Biochemist: How does a small protein grip a site where greasy side chains lie among arginines and exposed backbone? That is the problem this PIN domain-containing protein poses for a 70-residue minibinder.

The target is: MKLDISYKPNYFLYAQLIIRHIENYVSKHPDAENAIFDLRDIYELFRQDKASSTTNLDGILNIADEYKVETLNGDKKLISKYAINVADNSLLIDFDPDALQAIKAGKKIIVPDATITE

The starting binder is: HLSPEEREVLQQHIDNARIIELEFEDFFEDLATGASGASREEYIREFEFLIELLPNHLKQFRAFLRALAQ

Structure prediction before any mutation:
Amino acid sequence: MKLDISYKPNYFLYAQLIIRHIENYVSKHPDAENAIFDLRDIYELFRQDKASSTTNLDGILNIADEYKVETLNGDKKLISKYAINVADNSLLIDFDPDALQAIKAGKKIIVPDATITE
Amino acid sequence: HLSPEEREVLQQHIDNARIIELEFEDFFEDLATGASGASREEYIREFEFLIELLPNHLKQFRAFLRALAQ
């Protein structure tokens, strides 16, 4: 019987590393409402060379998309929208304005549940 | 005796542990040298994030072990 692993173990870790990268970006760019990241820089977070990697970034971003921040208007997803632009070798991320304000005010990011339900 | 598929998943958990180790090493080197120029509050926030990598990794490994027992 095959194991039922809905999340690949390294994809959850990689999502956490992307979220750290976003926090660092927002800290350095306090007026930013979005970001454009070079995909090579993203794969370096995973300690991988993008050209030779088999890692599926879409799967990782599905997990990162579940990260939230407690705001005055309830829990808001940090990433409101994202897109991978293969032609430009880039990751485009739009941030939720309420989540950005909350992070800048020192609110912690809420991590999604990493466990596999039985 | 693990199947090839089970060994691949185990290797992913081992790879994650290795990456987490490297993240802690980089953090402590920066803390010791001050290379990043981070403030005390920024170091604390970075460390708190790194600390959360361990329980999430262990939760996933425990779930893997439980799946093997079935």
């Amino acid at each position: 019987m095959k194991l039922d692993i809905s999340y690949k173990p390294n994809y959850f870790l990689y999502a956490q590393l992307i979220i750290r990268h976003i926090e660092n970006y927002v800290s350095k760019h306090p007026d930013a409402e979005n970001a454009i990241f070079d995909l090579r820089d993203i794969y370096e977070l995973f300690r991988q060379d993008k050209a030779s990697s088999t890692t599926n970034l879409d799967g990782i971003l599905n997990i990162a998309d579940e990260y939230k921040v407690e705001t005055l208007n309830g829990d808001k997803k940090l990433i409101s929208k994202y897109a991978i632009n293969v032609a430009d070798n880039s990751l485009l991320i739009d941030f939720d304005p309420d989540a950005l304000q909350a992070i800048k005010a020192g609110k912690k990011i809420i991590v999604p549940d990493a466990t596999i339900t039985e | 005796h693990l199947s090839p598929e089970e060994r691949e998943v185990l290797q992913q958990h081992i790879d994650n542990a290795r990456i987490i180790e490297l993240e802690f090493e980089d953090f402590f080197e920066d803390l010791a040298t001050g290379a990043s120029g981070a403030s005390r509050e920024e170091y604390i926030r970075e460390f708190e994030f790194l600390i959360e990598l361990l329980p999430n990794h262990l939760k996933q490994f425990r779930a893997f072990l439980r799946a093997l027992a079935q």

Structural biologist: It has to combine nonpolar packing with suitable polar partners. All the structures and outcomes we discuss are computed, not measured. Mutations are always in the binder, and we flag target residues as such.

Biochemist: In the first helix, H13 rests on target P9. Would H13F be expected to raise or lower binding?

Structural biologist: Raise it, most likely, so this becomes the best design so far. F13 keeps the contact, and its nonpolar ring probably suits proline better than histidine does.

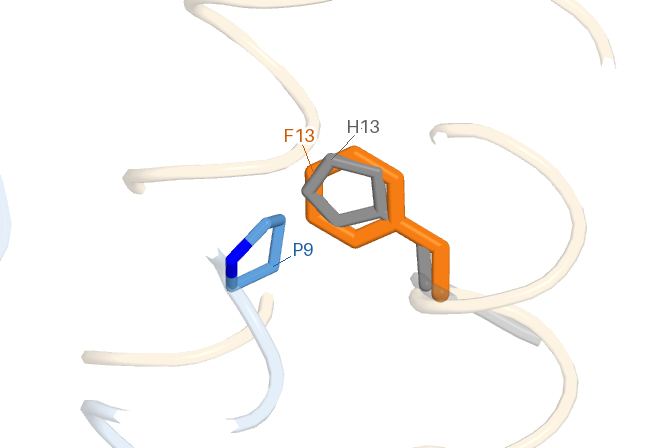
H13F beside target P9, with the old side chain gray, the new one orange and target residues blue. Here and below, any dashes link polar atoms that lie close in one sampled model; the description keeps to bonds found in a majority of the models.

Biochemist: V9 grazes target P9, L22 meets target R47, and T33 has no stable partner. Would V9I+L22G+T33S outcompete that design?

Structural biologist: Yes, it is predicted to, and all three carry forward. I9 reaches target L3, G22 nearly leaves target R47, and binder Q60 gains target I5 and a hydrogen bond to target Y7's backbone. Better packing along that loop may explain it, though no mutation is isolated.

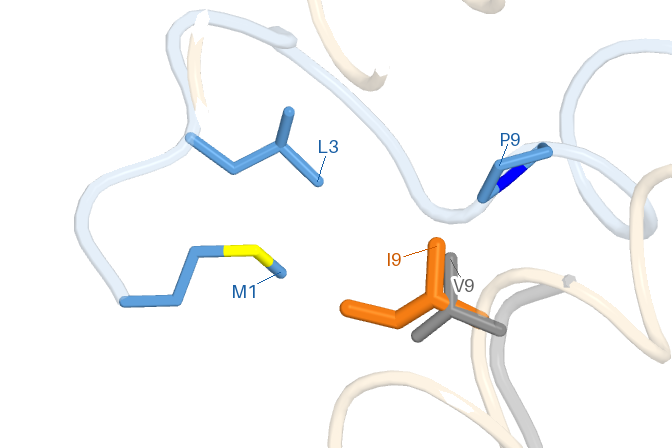
V9I with target M1, L3 and P9.

Biochemist: Q12 touches target P9 and N10; I19, target L13, Y14 and R47; F49, target Q16, L17 and R20; and N56, target F12 and A114. Does Q12H+I19F+F49Y+N56Y bring stronger binding?

Structural biologist: No, predicted binding weakens greatly, and no reliable arrangement emerges. Enlarging so many interface residues may overcrowd the site.

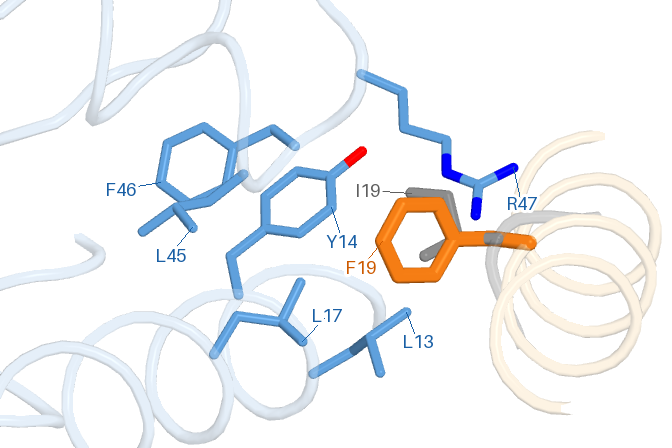
I19F with target L13, Y14, F46 and R47.

Biochemist: N16 hydrogen-bonds to target P9's backbone and touches target L13, while P55 makes no lasting contact. What is your estimate for N16S+P55R?

Structural biologist: It strengthens binding, by this estimate, and both stay. S16 bonds to target N10's backbone, binder L53 meets target L13, and binder L68 meets target M1. R55 finds no partner, but replacing proline may steady the second helix, so either mutation could be responsible.

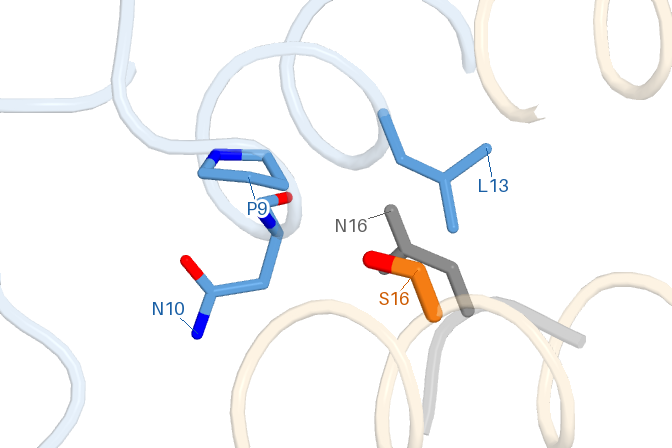
N16S with target P9, N10 and L13.

Biochemist: F13 sits on target P9, D15 brushes target N10, and L68 meets target M1. Would F13Y+D15E+L68E help or hurt?

Structural biologist: Hurt, badly, in the prediction. Y13 and E15 keep similar contacts, but E68 leaves target M1 and binder S16 loses its hydrogen bond. Adding polar groups beside nonpolar partners may be costly.

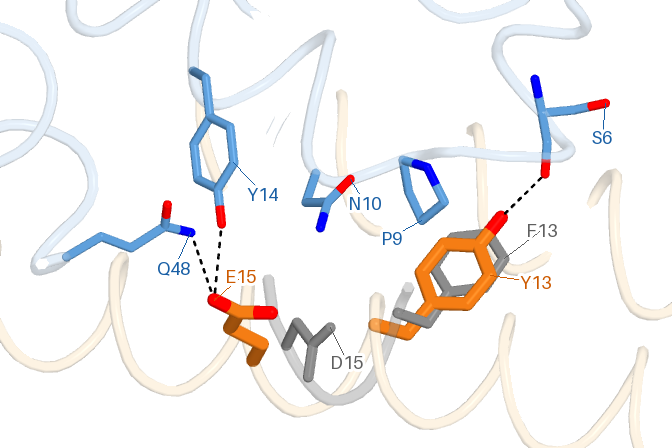
F13Y+D15E with target P9, N10 and Y14.

Biochemist: D15 grazes target N10, S16 bonds to its backbone, A63 skims the target's loops, and A67 meets target M1 and L3. How would you characterise D15Q+S16D+A63Q+A67Q?

Structural biologist: Very unfavourable: modelled binding suffers. D16 lies against target N10 and L13 without that bond, Q15 and Q63 disengage, and Q67 keeps only target L3. A partly buried charge or bulk replacing alanine could be to blame.

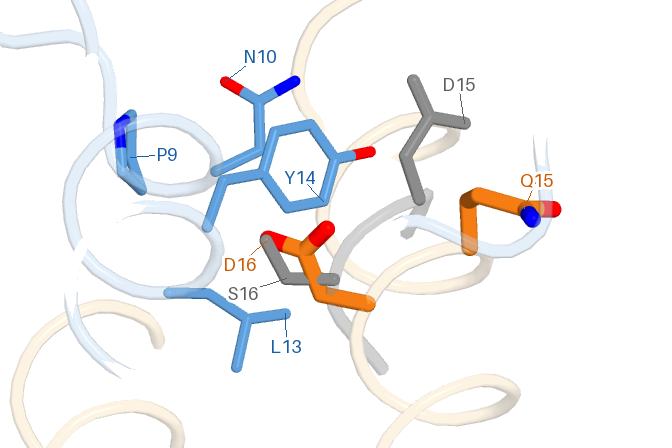
S16D+D15Q with target P9, N10, L13 and Y14.

Biochemist: F49 spans target Q16, L17 and R20, E52 brushes target Q16, and F64 and A67 share target M1 and L3. Should F49I+E52Q+F64W+A67L raise or lower binding?

Structural biologist: It is expected to lower it sharply. I49 retains only target R20 and W64 only target L3, while contacts at Q52 and L67 change little. The phenylalanines probably fit their patches better.

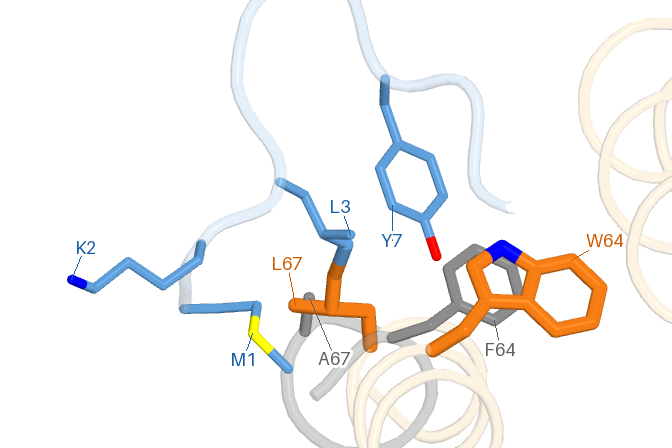
A67L+F64W with target M1, K2, L3 and Y7.

Biochemist: F13 covers target P9, G22 hardly reaches target R47, and E21 and I51 lack stable contacts. Would the F13H+E21R+G22M+I51T mutant outcompete the best design so far?

Structural biologist: No, it is predicted to lose. H13 still meets target P9 and M22 reaches target R47, but binder S16 and Q60 lose their bonds to target N10 and Y7. Undoing the earlier H13F gain is a likely contributor.

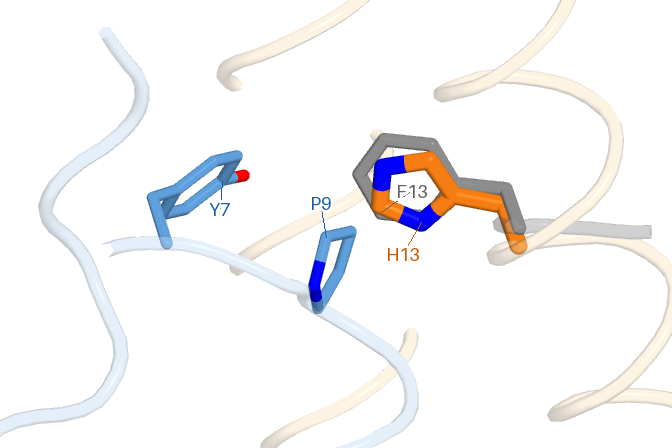
F13H with target Y7 and P9.

Biochemist: G22 skims target R47 and E52 target Q16, while E29 and H57 have no regular partners. Does G22Q+E29A+E52R+H57F bring stronger binding?

Structural biologist: Yes, stronger binding is predicted, and all four carry forward. Q22 lies against target R47, R52 still only skims target Q16, and A29 and F57 make no steady contact. Binder S16 even loses its hydrogen bond, so the contacts explain this only partly.

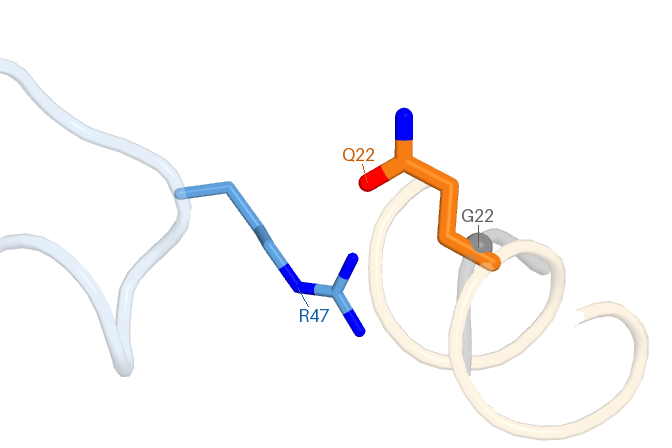
G22Q with target R47.

Biochemist: Q22 meets target R47, and E23 forms salt bridges with target R20 and R47. N56 touches target F12 and A114 and bonds to target Q16, while F64 covers target M1 and L3. Your estimate for Q22Y+E23A+N56L+F64M?

Structural biologist: Much weaker binding, by this estimate. Y22 keeps its contact, but A23 cannot form salt bridges, L56 retains only target F12, and M64 only target L3. Losing the charge pairing probably matters, among several losses.

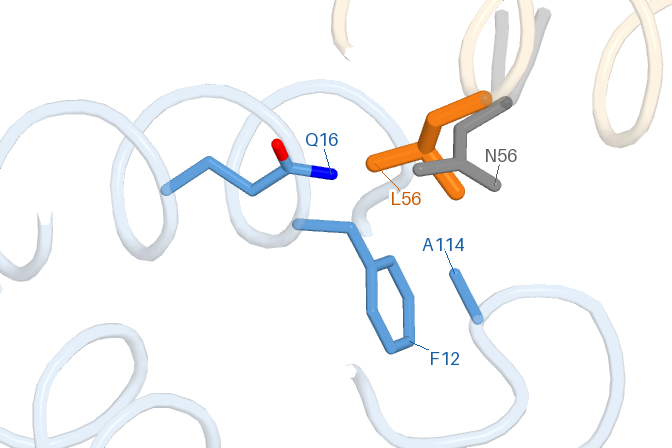
N56L with target F12, Q16 and A114.

Biochemist: Q12 lies along target K8, P9 and N10, and F49 across target Q16, L17 and R20. Would Q12T+F49L help or hurt?

Structural biologist: It is predicted to hurt considerably. T12 keeps just target N10, and L49 just target R20. Both seem too small to span their patches, with leucine echoing isoleucine at 49.

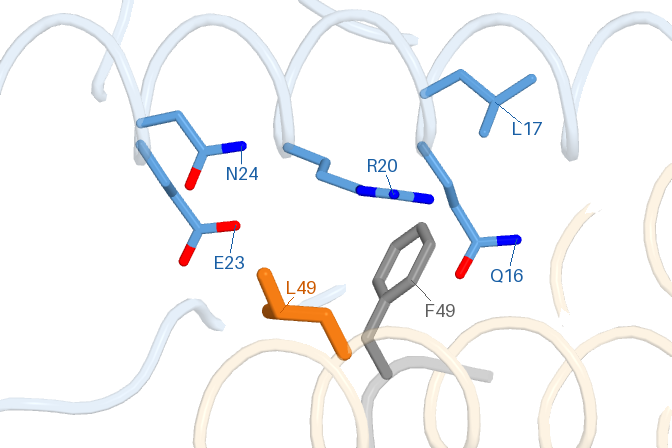
F49L with target Q16, L17 and R20.

Biochemist: Q12 has those same partners, and E41 has no steady one. Characterise Q12E+E41A.

Structural biologist: Neutral: computed binding is about the same, so neither is adopted. E12 preserves the packing and adds a salt bridge to target K8, while A41 stays uninvolved. The cost of shedding water may offset the new pairing.

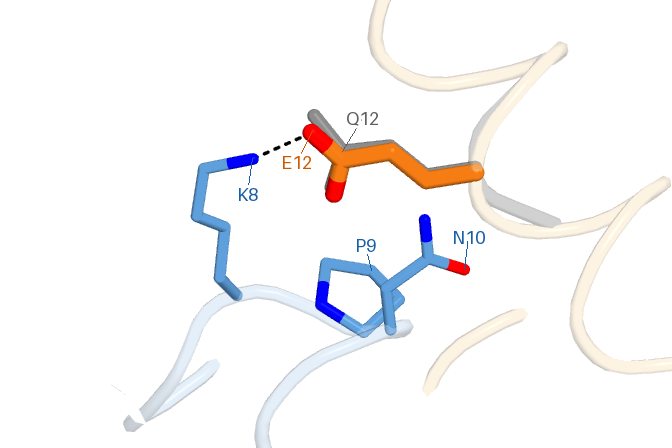
Q12E with target K8, P9 and N10.

Biochemist: E5 lacks a stable partner, F13 meets target P9, R52 grazes target Q16, and A67 touches target M1 and L3. Would E5M+F13W+R52Y+A67S be expected to raise or lower binding?

Structural biologist: Lower it substantially, most likely. W13 stays on target P9 and Y52 engages target Q16, V111 and I116, but the binder shifts, and its N56 and S67 lose their partners. The larger rings may gain contact at the expense of the overall fit.

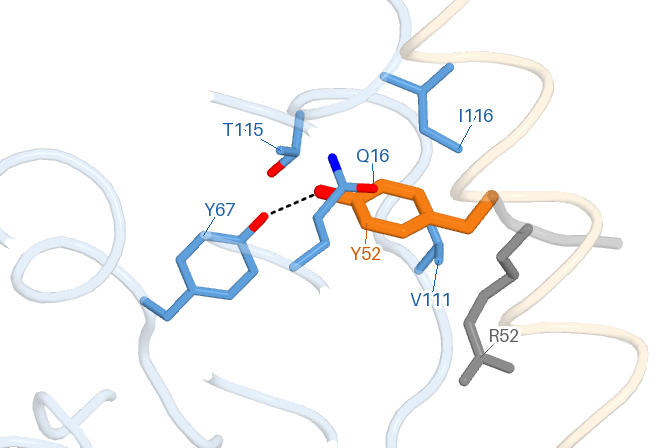
R52Y with target Q16, V111 and I116.

Biochemist: Q12 touches target K8, P9 and N10; S16 now only brushes target P9, N10 and L13; R52 grazes target Q16; and L31 has no lasting contact. Would Q12E+S16N+L31E+R52Q outcompete the best design so far?

Structural biologist: Plausibly not; they are modelled as evenly matched, so nothing changes. E12 pairs with target K8 and bonds to target N10's backbone, and N16 bonds to target N10 and P9's backbone. E31 and Q52 stay clear. The new bonds may merely replace bonds to water.

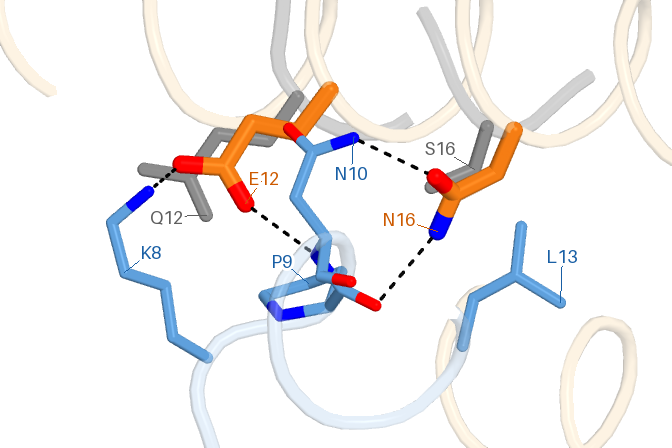
Q12E+S16N with target K8, P9, N10 and L13.

Biochemist: L68 rests against target M1. Does L68M bring stronger binding?

Structural biologist: No, predicted binding roughly matches, and leucine stays. M68 only grazes target M1, suggesting that close packing at this edge contributes little.

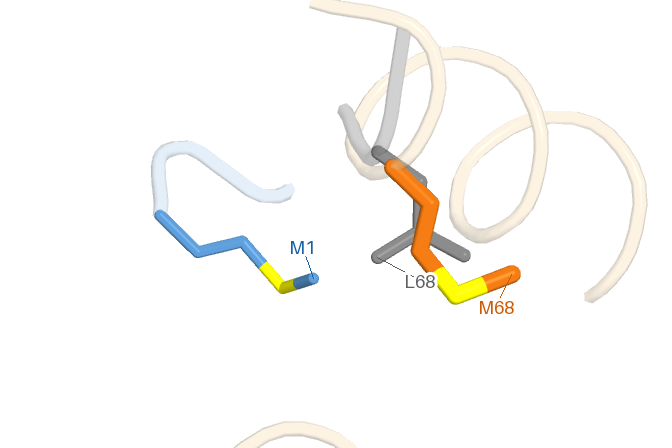
L68M with target M1.

Biochemist: F13 contacts target P9; L53, target L13 and Q16; N56, target F12, Q16 and A114; and A67, target M1 and L3. Your estimate for F13I+L53F+N56R+A67G?

Structural biologist: It weakens binding greatly, by this estimate, and the binder cannot be placed with confidence. Crowding at 53 and 56 or a helix loosened by glycine is possible, but there are no contacts to judge by.

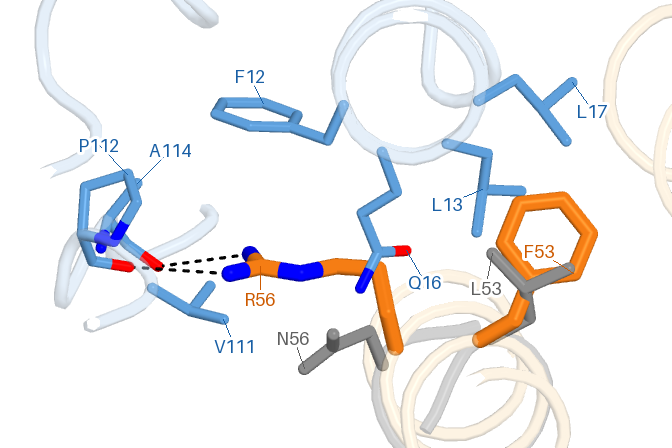
N56R+L53F with target F12, L13, Q16 and A114.

Biochemist: Q22 lies against target R47, and R52 skims target Q16. Would Q22M+R52E help or hurt?

Structural biologist: Neither, really, in the prediction, so they are not kept. Both positions retain their contacts, while binder S16 regains its hydrogen bond and binder N56 loses its own. The charge at 52 seems to matter little.

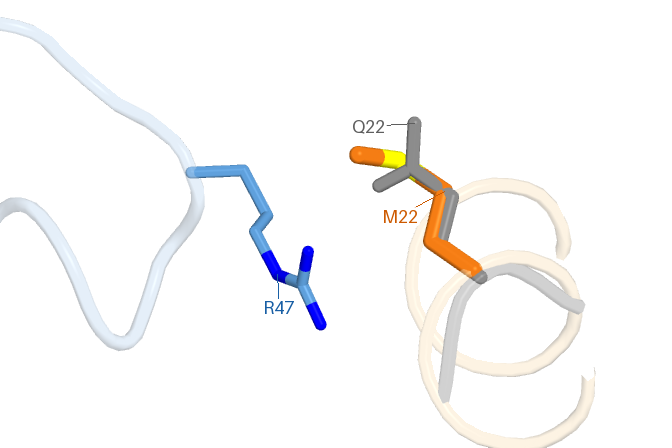
Q22M with target R47.

Biochemist: Which design is best overall?

Structural biologist: The one carrying V9I+H13F+N16S+L22Q+E29A+T33S+E52R+P55R+H57F. It is predicted to bind far better than the start, with a confidently modelled interface.

Its sequence is: HLSPEEREILQQFIDSARIIEQEFEDFFADLASGASGASREEYIREFEFLIRLLRNFLKQFRAFLRALAQ

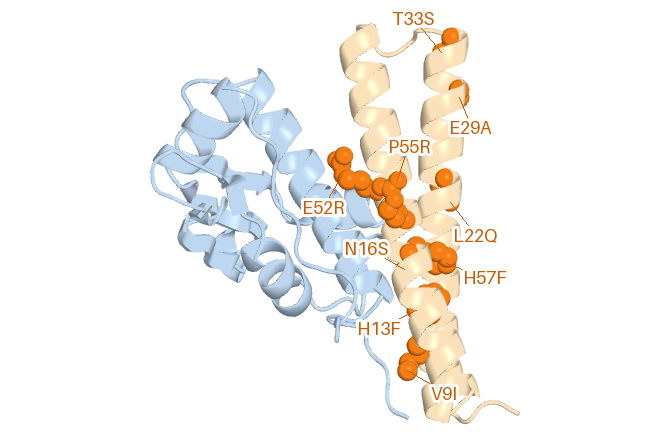
The final complex, with the target pale blue, the binder pale orange and side chains that differ from the start as orange spheres.

Biochemist: So what does this target want from a binder?

Structural biologist: The predictions favour phenylalanine at 13 against target P9, the only gain traced to a single mutation. Less directly, they favour nonpolar I9, F64 and small A67 around target M1 and L3, aliphatic I19, I20 and L53 on target L13, and F49 across target Q16, L17 and R20.

Around that packing, they favour acidic E23, D26 and E46 facing the target's R20 and R47, and K59 pairing with target D113. The amide of N56 bonds to target Q16, and that of Q60 to the backbone of target Y7 and A114. Binder position 12 accepts glutamine or glutamate, 16 serine or asparagine, and 22 glutamine or methionine.

They disfavour shrinking 12 or 49, removing the acid at 23, crowding 19, 53 or 56, and placing acids at 16 or 68, although those warnings all come from combined mutations. Extra polar bonds need not improve predicted binding, so preserving the packing comes first.